Substitutions in a minibinder against a RelE/ParE family toxin

The target is a type II toxin-antitoxin system RelE/ParE family toxin from Bacillota.

Target sequence: MRIHFSSTKIEKILTNERLINRNYNKEHAKRIKSRLTELQSARNLSEIPQTPPPRRHKLNGDYRDCWGIDYSRNFRIIIEPMGNFDISDLSTITEVKIVTLEDYH

Starting binder sequence: MLTRRQRRRLRRFERRARRSFRRFARALRRGDLERADRVAARQAQYFLRSAIALDGDDDDSLLYALSDRNQAFNERAERLRARLAQ

Modelled complex:
């Protein structure tokens, strides 16, 4: 998919493997890189599994237009669909914006 | 060279990183590996939030200084894990 970023600083960190490796422990850095590669390689959002490891899930509340993609048991990447899409058909979602990474709970 | 404002933010980050390491070390010594992992991950989250707060600032000097301090935390944490695992 086409990946956008909500923050120029998040973009700088997440598009630089060295900065990912520096700022996360080894296990989280590896998983974050894997999730980013999977997002990049997927043709649309429906190709990201609802099962672990990514465990794609719809969010609610302040993130009700967003999805979560796990990189650890307690941490996830928050993405928001972009462009023209039908929310009832995830195969129509071909662009996403990374909003943030966050502590899940 | 960091500005005075940037140095204040860096010192704040450093204080938080020191607190995080003390909590991390305490958890490891108690054998609470899950809590130790959570403390370290929350320090990384604090770095990310600190970086986002710099959006709109074209000067990345503070971003890299924060990253250096966060890397130092991660390296110190890794050394302690290795020492206590033997």
């Amino acid at each position: 998919m086409r990946i956008h970023f909500s923050s120029t600083k998040i973009e700088k960190i997440l598009t630089n493997e060295r900065l990912i490796n520096r700022n996360y422990n080894k296990e989280h850095a590896k998983r974050i890189k894997s999730r980013l590669t999977e997002l990049q390689s997927a043709r649309n959002l429906s190709e990201i599994p609802q099962t672990p490891p990514p465990r794609r899930h719809k969010l609610n509340g302040d993130y009700r237009d967003c999805w979560g993609i796990d990189y650890s048991r307690n941490f996830r990447i928050i993405i928001e669909p972009m462009g023209n899409f039908d929310i009832s058909d995830l195969s129509t979602i071909t662009e996403v914006k990374i909003v943030t990474l966050e502590d899940y709970h | 060279m960091l500005t005075r404002r940037q140095r204040r933010r860096l010192r704040r980050f450093e204080r938080r990183a020191r607190r995080s390491f003390r909590r991390f070390a305490r958890a490891l010594r108690r054998g609470d590996l899950e809590r130790a992992d959570r403390v370290a991950a929350r320090q990384a989250q604090y770095f990310l939030r600190s970086a986002i707060a710099l959006d709109g600032d074209d000067d990345d000097s503070l971003l890299y200084a924060l990253s250096d301090r966060n890397q130092a935390f991660n390296e110190r944490a890794e050394r302690l894990r290795a020492r206590l695992a033997q």

Every structure and outcome here is a computer prediction, and none has been measured.

1. What happens when the binder's serine 67, in its third helix, is changed to valine? Predicted binding is weaker. Ser67 hydrogen bonds to the target's Asn23, whereas valine, with no hydroxyl, can only rest against Asn23 and Arg22. The binder's Asn74 gains a hydrogen bond to the Asn23 backbone, apparently too little compensation. The starting design remains the running best.

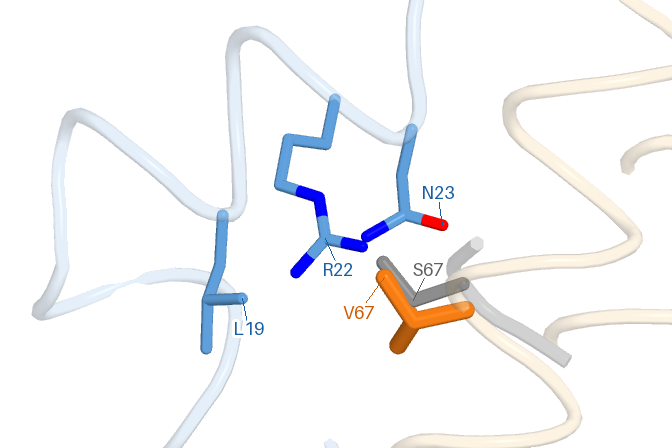
Serine 67 to valine near the target's Leu19, Arg22 and Asn23, with the old side chain gray, the new one orange and target residues blue. These views use one predicted model apiece and draw its polar contacts as dashes; the text goes by what most predictions agree on, which may be fewer bonds.

2. How does the binder respond to aspartate 55 to tyrosine, in the loop after its second helix? Predicted binding is much weaker. Asp55 hydrogen bonds to the target's Ser7 and Thr8 and to the backbone of Thr8 and Lys9, while tyrosine makes no lasting contact. A compact carboxylate suits this spot at the start of a target helix, and a bulky ring probably cannot reproduce its bonds.

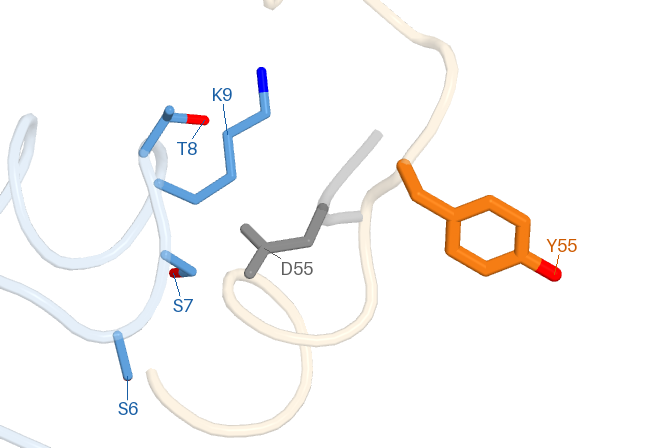
Aspartate 55 to tyrosine beside the target's Ser6, Ser7, Thr8 and Lys9.

3. What does isoleucine 52 to alanine do in the binder's second helix? It makes predicted binding stronger. Alanine still touches the target's Ile10, and the binder's Leu48 now reaches Ile10 too, which suggests that the helix settles differently with less bulk. The binder's Asn74 gains a hydrogen bond to the target's Asn23 backbone, while Glu34 loses its salt bridge to the target's Arg73 and Gln45 its bond to the Leu101 backbone. The Ala52 design becomes the running best.

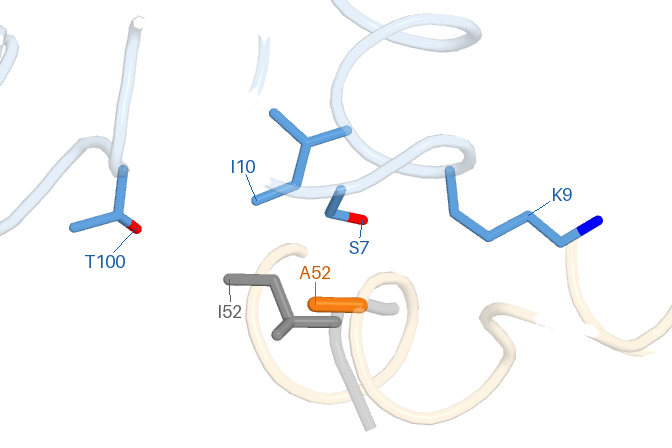
Isoleucine 52 to alanine among the target's Ser7, Lys9, Ile10 and Thr100.

4. What comes of arginine 30 to alanine, in the binder's first helix? Predicted binding is about the same. Neither side chain has a persistent contact with the target, so there is little to gain or lose. The running best keeps its arginine.

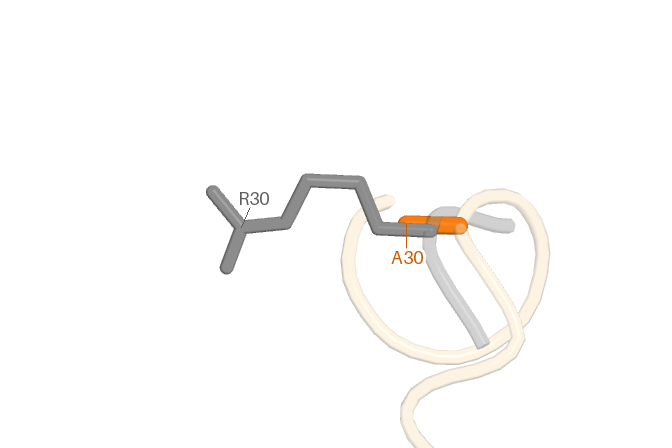
Arginine 30 to alanine, with no target residue near enough to draw.

5. How does serine 67 to histidine fare in the binder's third helix? Predicted binding becomes far weaker. Histidine keeps the hydrogen bond to the target's Asn23 and adds contact with Leu19, and the binder's Glu34 regains its salt bridge. However, the binder's Asp60 stops packing against the target's Lys12, Tyr64 leaves Leu19, and Asp68 loses its salt bridge to Arg22. The ring seems too large for this stretch to sit as before.

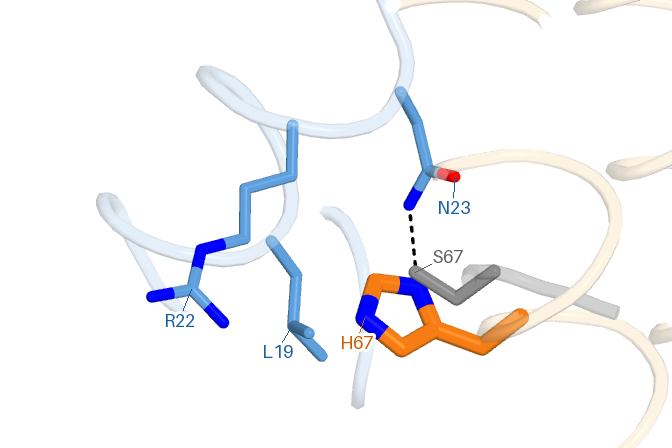
Serine 67 to histidine next to the target's Leu19, Arg22 and Asn23.

6. What follows from alanine 41 to glycine, in the binder's second helix? The result is stronger predicted binding. Alanine lies against the target's Phe75, whereas glycine only grazes Phe75 and His28. The binder's Arg42 now leans on Phe75 and Asp37 hydrogen bonds to His28, although Tyr64 loses contact with the target's Leu19. Glycine usually destabilizes a helix, but removing the methyl group may let these neighbors approach. Gly41 joins Ala52 in the running best.

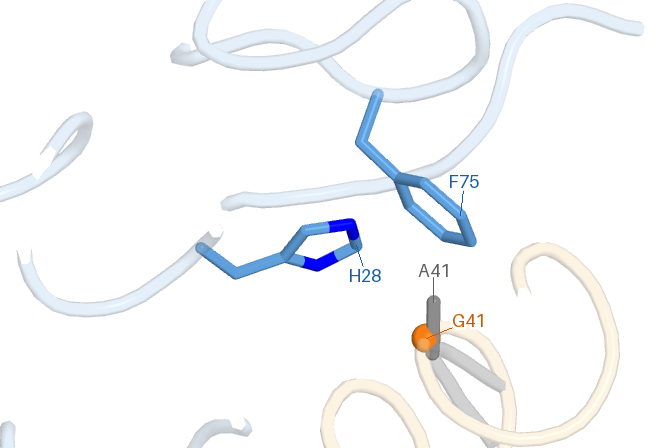
Alanine 41 to glycine facing the target's His28 and Phe75.

7. What is the effect of glutamine 45 to leucine, one turn further along that binder helix? Predicted binding hardly moves. Glutamine touches the target's Glu102 and hydrogen bonds to the Asp103 backbone. Leucine gives up the bond but spreads across Phe75, Leu101, Glu102 and Asp103. The exchange appears even, and Gln45 stays.

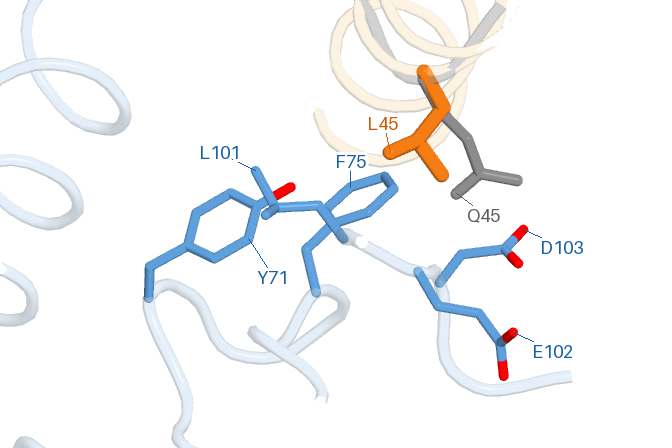
Glutamine 45 to leucine near the target's Tyr71, Phe75, Leu101, Glu102 and Asp103.

8. How does alanine 44 to glutamine play out in the same helix? Predicted binding is essentially unchanged. Both binder residues rest on the target's Tyr24. The longer side chain evidently fits, but its amide finds no steady hydrogen bond partner, and the running best retains alanine.

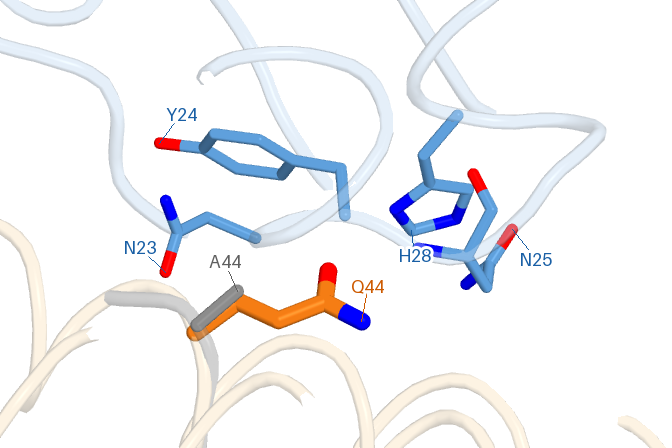
Alanine 44 to glutamine beside the target's Asn23, Tyr24, Asn25 and His28.

9. What about aspartate 68 to glutamate, in the binder's third helix? Predicted binding holds level. Aspartate forms a salt bridge with the target's Arg22, while glutamate, with the same charge on a longer chain, only brushes it. That particular bridge seems to contribute little, though Asp68 remains.

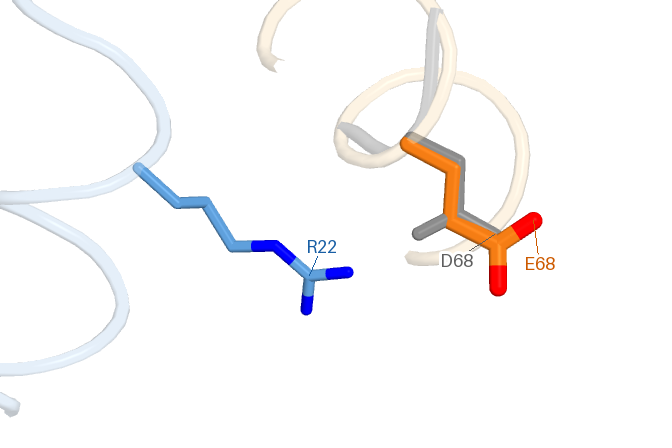
Aspartate 68 to glutamate opposite the target's Arg22.

10. Where does arginine 38 to methionine, in the second helix, leave the binder? Its predicted binding is about as before. Arginine lies against the target's Asn74, and methionine extends that contact to Phe75 and Asp103. The positive charge looks dispensable, but the wider contact brings no clear gain and is not carried forward.

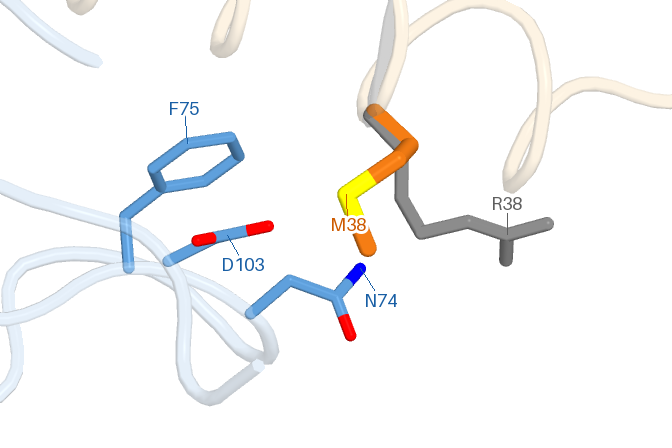
Arginine 38 to methionine by the target's Asn74, Phe75 and Asp103.

11. What results from aspartate 37 to threonine, next door on the binder? Predicted binding turns weaker. Aspartate hydrogen bonds to the target's His28 while sitting close to the similarly charged Glu27. Threonine removes that pairing of like charges but merely touches His28. The hydrogen bond is probably worth more than the repulsion costs, and the running best keeps Asp37.

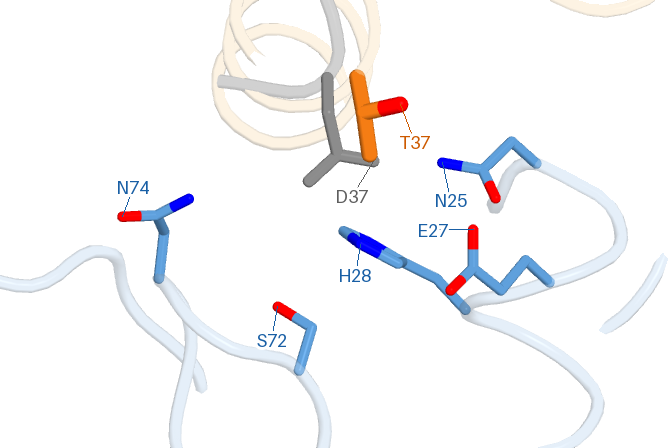
Aspartate 37 to threonine near the target's Asn25, Glu27, His28, Ser72 and Asn74.

12. How does the binder take leucine 48 to threonine, in its second helix? Weaker binding is predicted. Leucine spans the target's hydrophobic Ile10 and Leu101. Threonine keeps Ile10 and hydrogen bonds to Tyr24 but no longer reaches Leu101, and the binder's Asn74 loses its bond to the target's Asn23 backbone. This patch appears to prefer a larger nonpolar side chain.

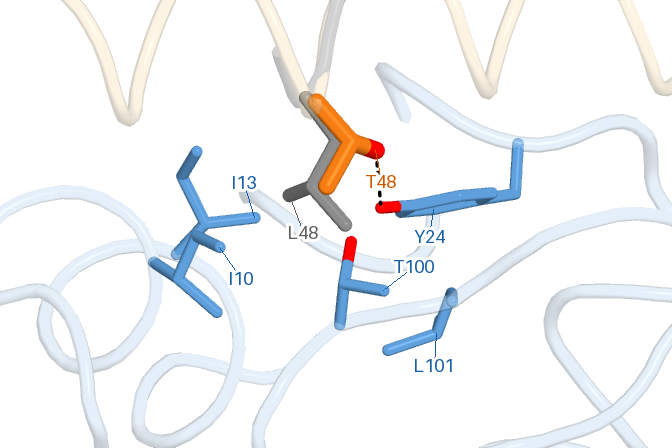
Leucine 48 to threonine among the target's Ile10, Ile13, Tyr24, Thr100 and Leu101.

13. What does serine 67 to aspartate bring to the binder's third helix? Predicted binding is much weaker. Serine hydrogen bonds to the target's Asn23, but the aspartate variant cannot be placed on the target with confidence, so its contacts are unknown. Burying a charge here may be costly. Together with valine and histidine, this points to a need for a small, neutral hydrogen bonding group.

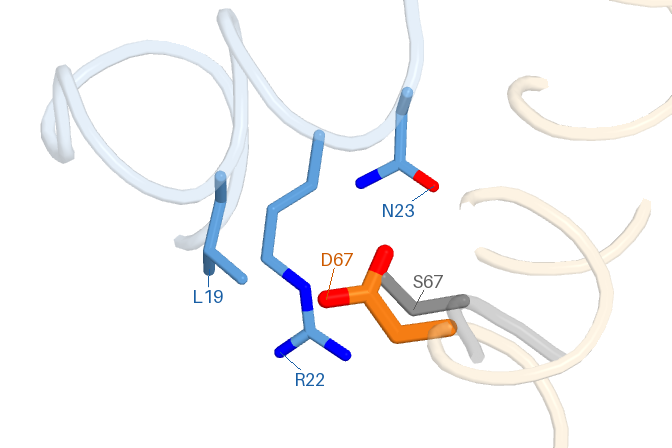
Serine 67 to aspartate, overlaid on the earlier design's pose, with the target's Leu19, Arg22 and Asn23.

14. What happens with arginine 38 to leucine, in the binder's second helix? There is no clear change in predicted binding. Leucine preserves arginine's contact with the target's Asn74 and adds Phe75. As with methionine, a nonpolar side chain is tolerated without evident benefit, so Arg38 stays.

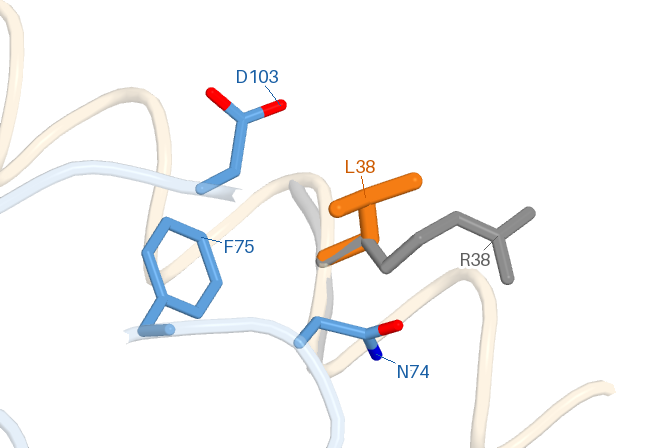
Arginine 38 to leucine alongside the target's Asn74, Phe75 and Asp103.

15. How does the substitution of alanine 52 to leucine affect the binder? Predicted binding comes out weaker. Both residues touch the target's Ile10, but with leucine the binder's Asp55 loses its hydrogen bonds to Ser7 and the Lys9 backbone, and Gln45 loses its bond to the Asp103 backbone. Like the original isoleucine, this branched side chain may keep the helix from seating well.

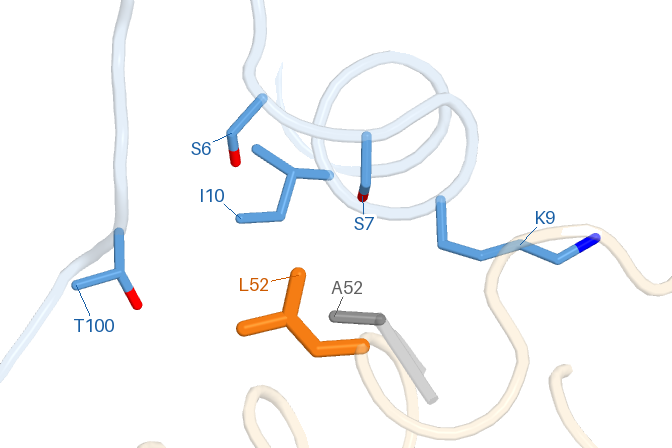
Alanine 52 to leucine near the target's Ser6, Ser7, Lys9, Ile10 and Thr100.

16. And what of alanine 52 to arginine, at the same binder position? Predicted binding stays roughly equal. Arginine keeps alanine's contact with the target's Ile10, adds Ser7, and hydrogen bonds to Ser6 and the Val99 backbone. Size alone therefore does not govern this site: a flexible chain may offset its bulk by reaching polar partners. The running best retains Ala52.

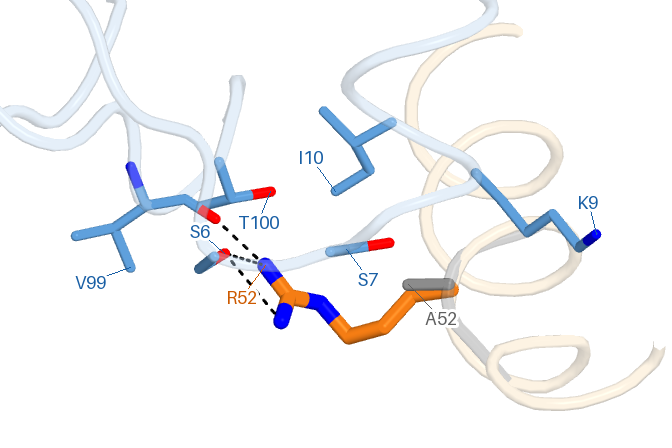
Alanine 52 to arginine amid the target's Ser6, Ser7, Lys9, Ile10, Val99 and Thr100.

17. What does asparagine 74 to leucine do in the binder's third helix? It leaves predicted binding about the same. Asparagine hydrogen bonds to the backbone of the target's Arg22 and Asn23, whereas leucine lies along Asn23, Tyr24 and Asn25. Packing seems able to stand in for those bonds, but the substitution is not kept.

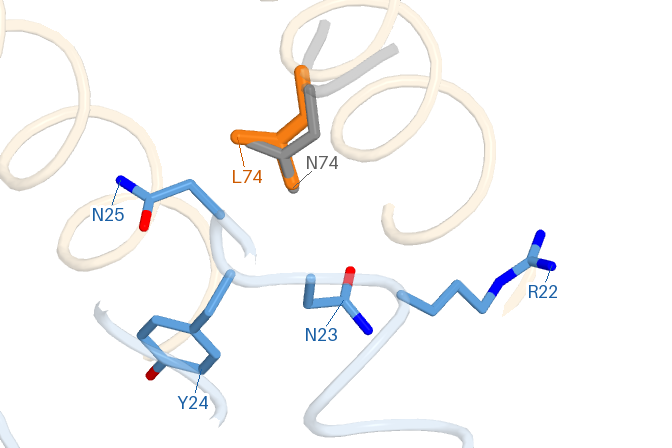
Asparagine 74 to leucine beside the target's Arg22, Asn23, Tyr24 and Asn25.

18. How does glutamine 71 to leucine fare, one turn earlier in that helix? Predicted binding is comparable. Glutamine both touches and hydrogen bonds to the target's Arg22, and leucine keeps only the touch. The binder's Asn74 also loses its bond to the target's Asn23 backbone. Neither bond appears essential, and the running best is unchanged.

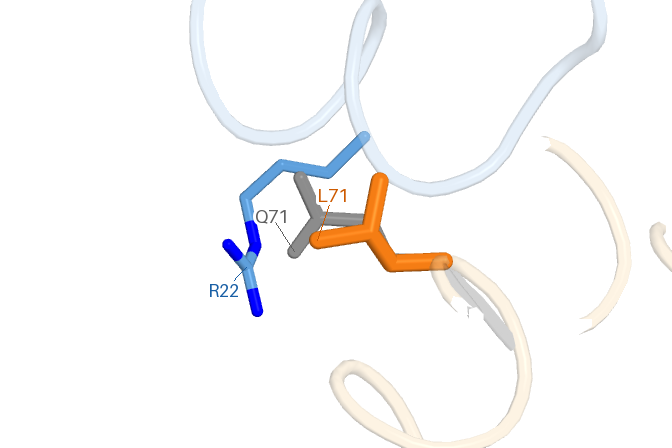
Glutamine 71 to leucine against the target's Arg22.

19. What comes of the binder's asparagine 74 to glutamate? Predicted binding shows no real shift. In place of asparagine's bonds to the target's Arg22 and Asn23 backbone, glutamate rests on Tyr24 and bonds to the Asn25 backbone. The binder's Leu48 also gains contact with the target's Ile13. This position seems to accept varied chemistry, and asparagine stays.

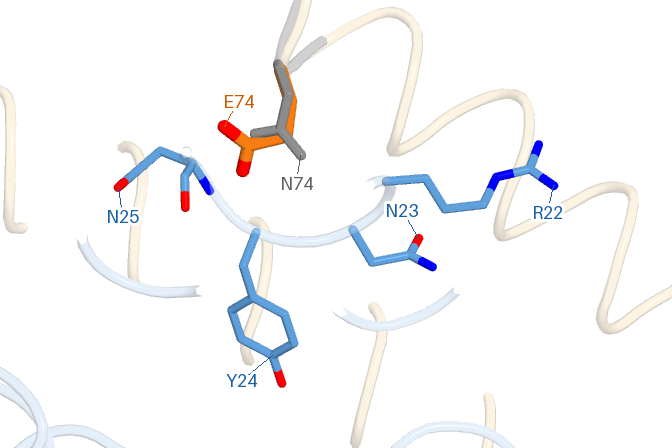
Asparagine 74 to glutamate near the target's Arg22, Asn23, Tyr24 and Asn25.

The best design overall carries isoleucine 52 to alanine and alanine 41 to glycine, and its predicted binding is much stronger than the starting design's, with a confidently modelled interface.

Final binder sequence: MLTRRQRRRLRRFERRARRSFRRFARALRRGDLERADRVAGRQAQYFLRSAAALDGDDDDSLLYALSDRNQAFNERAERLRARLAQ

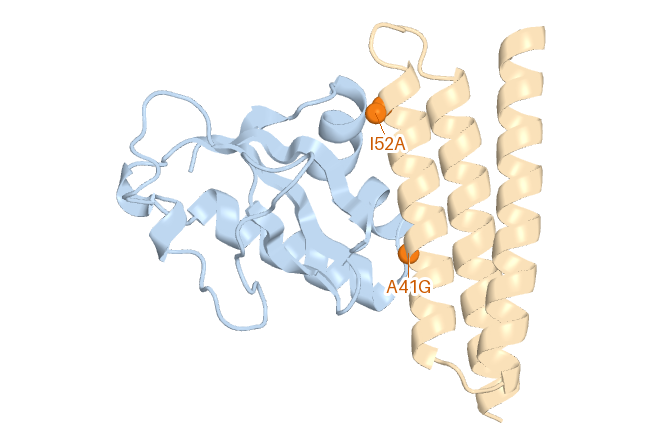
The final complex, with the target pale blue, the binder pale orange and the side chains that differ from the start as orange spheres.

What does this target want from a binder? The predictions favor aspartate at binder position 55, bonding to the target's Ser7 to Lys9 stretch, and a small, neutral serine at 67, bonding to Asn23. They also favor leucine at 48, spanning the target's Ile10 and Leu101, and aspartate at 37, paired with His28. Glycine suits position 41 opposite the target's Phe75, and alanine suits 52 opposite Ile10, where arginine does about as well.

The binder's Phe47 against the target's Ile13 and Asn23, its Asn70 bonding to Asn23, and its salt bridges from Arg42 to Asp103 and from Asp60 to Lys9 and Lys12 also line the modelled interface, but are untested. Binder positions 38, 44, 45, 68, 71 and 74 tolerate the substitutions tried, and extra contacts there bring no predicted gain. The predictions argue against tyrosine at 55, valine, histidine or aspartate at 67, branched hydrophobic bulk at 52, and threonine at 37 or 48.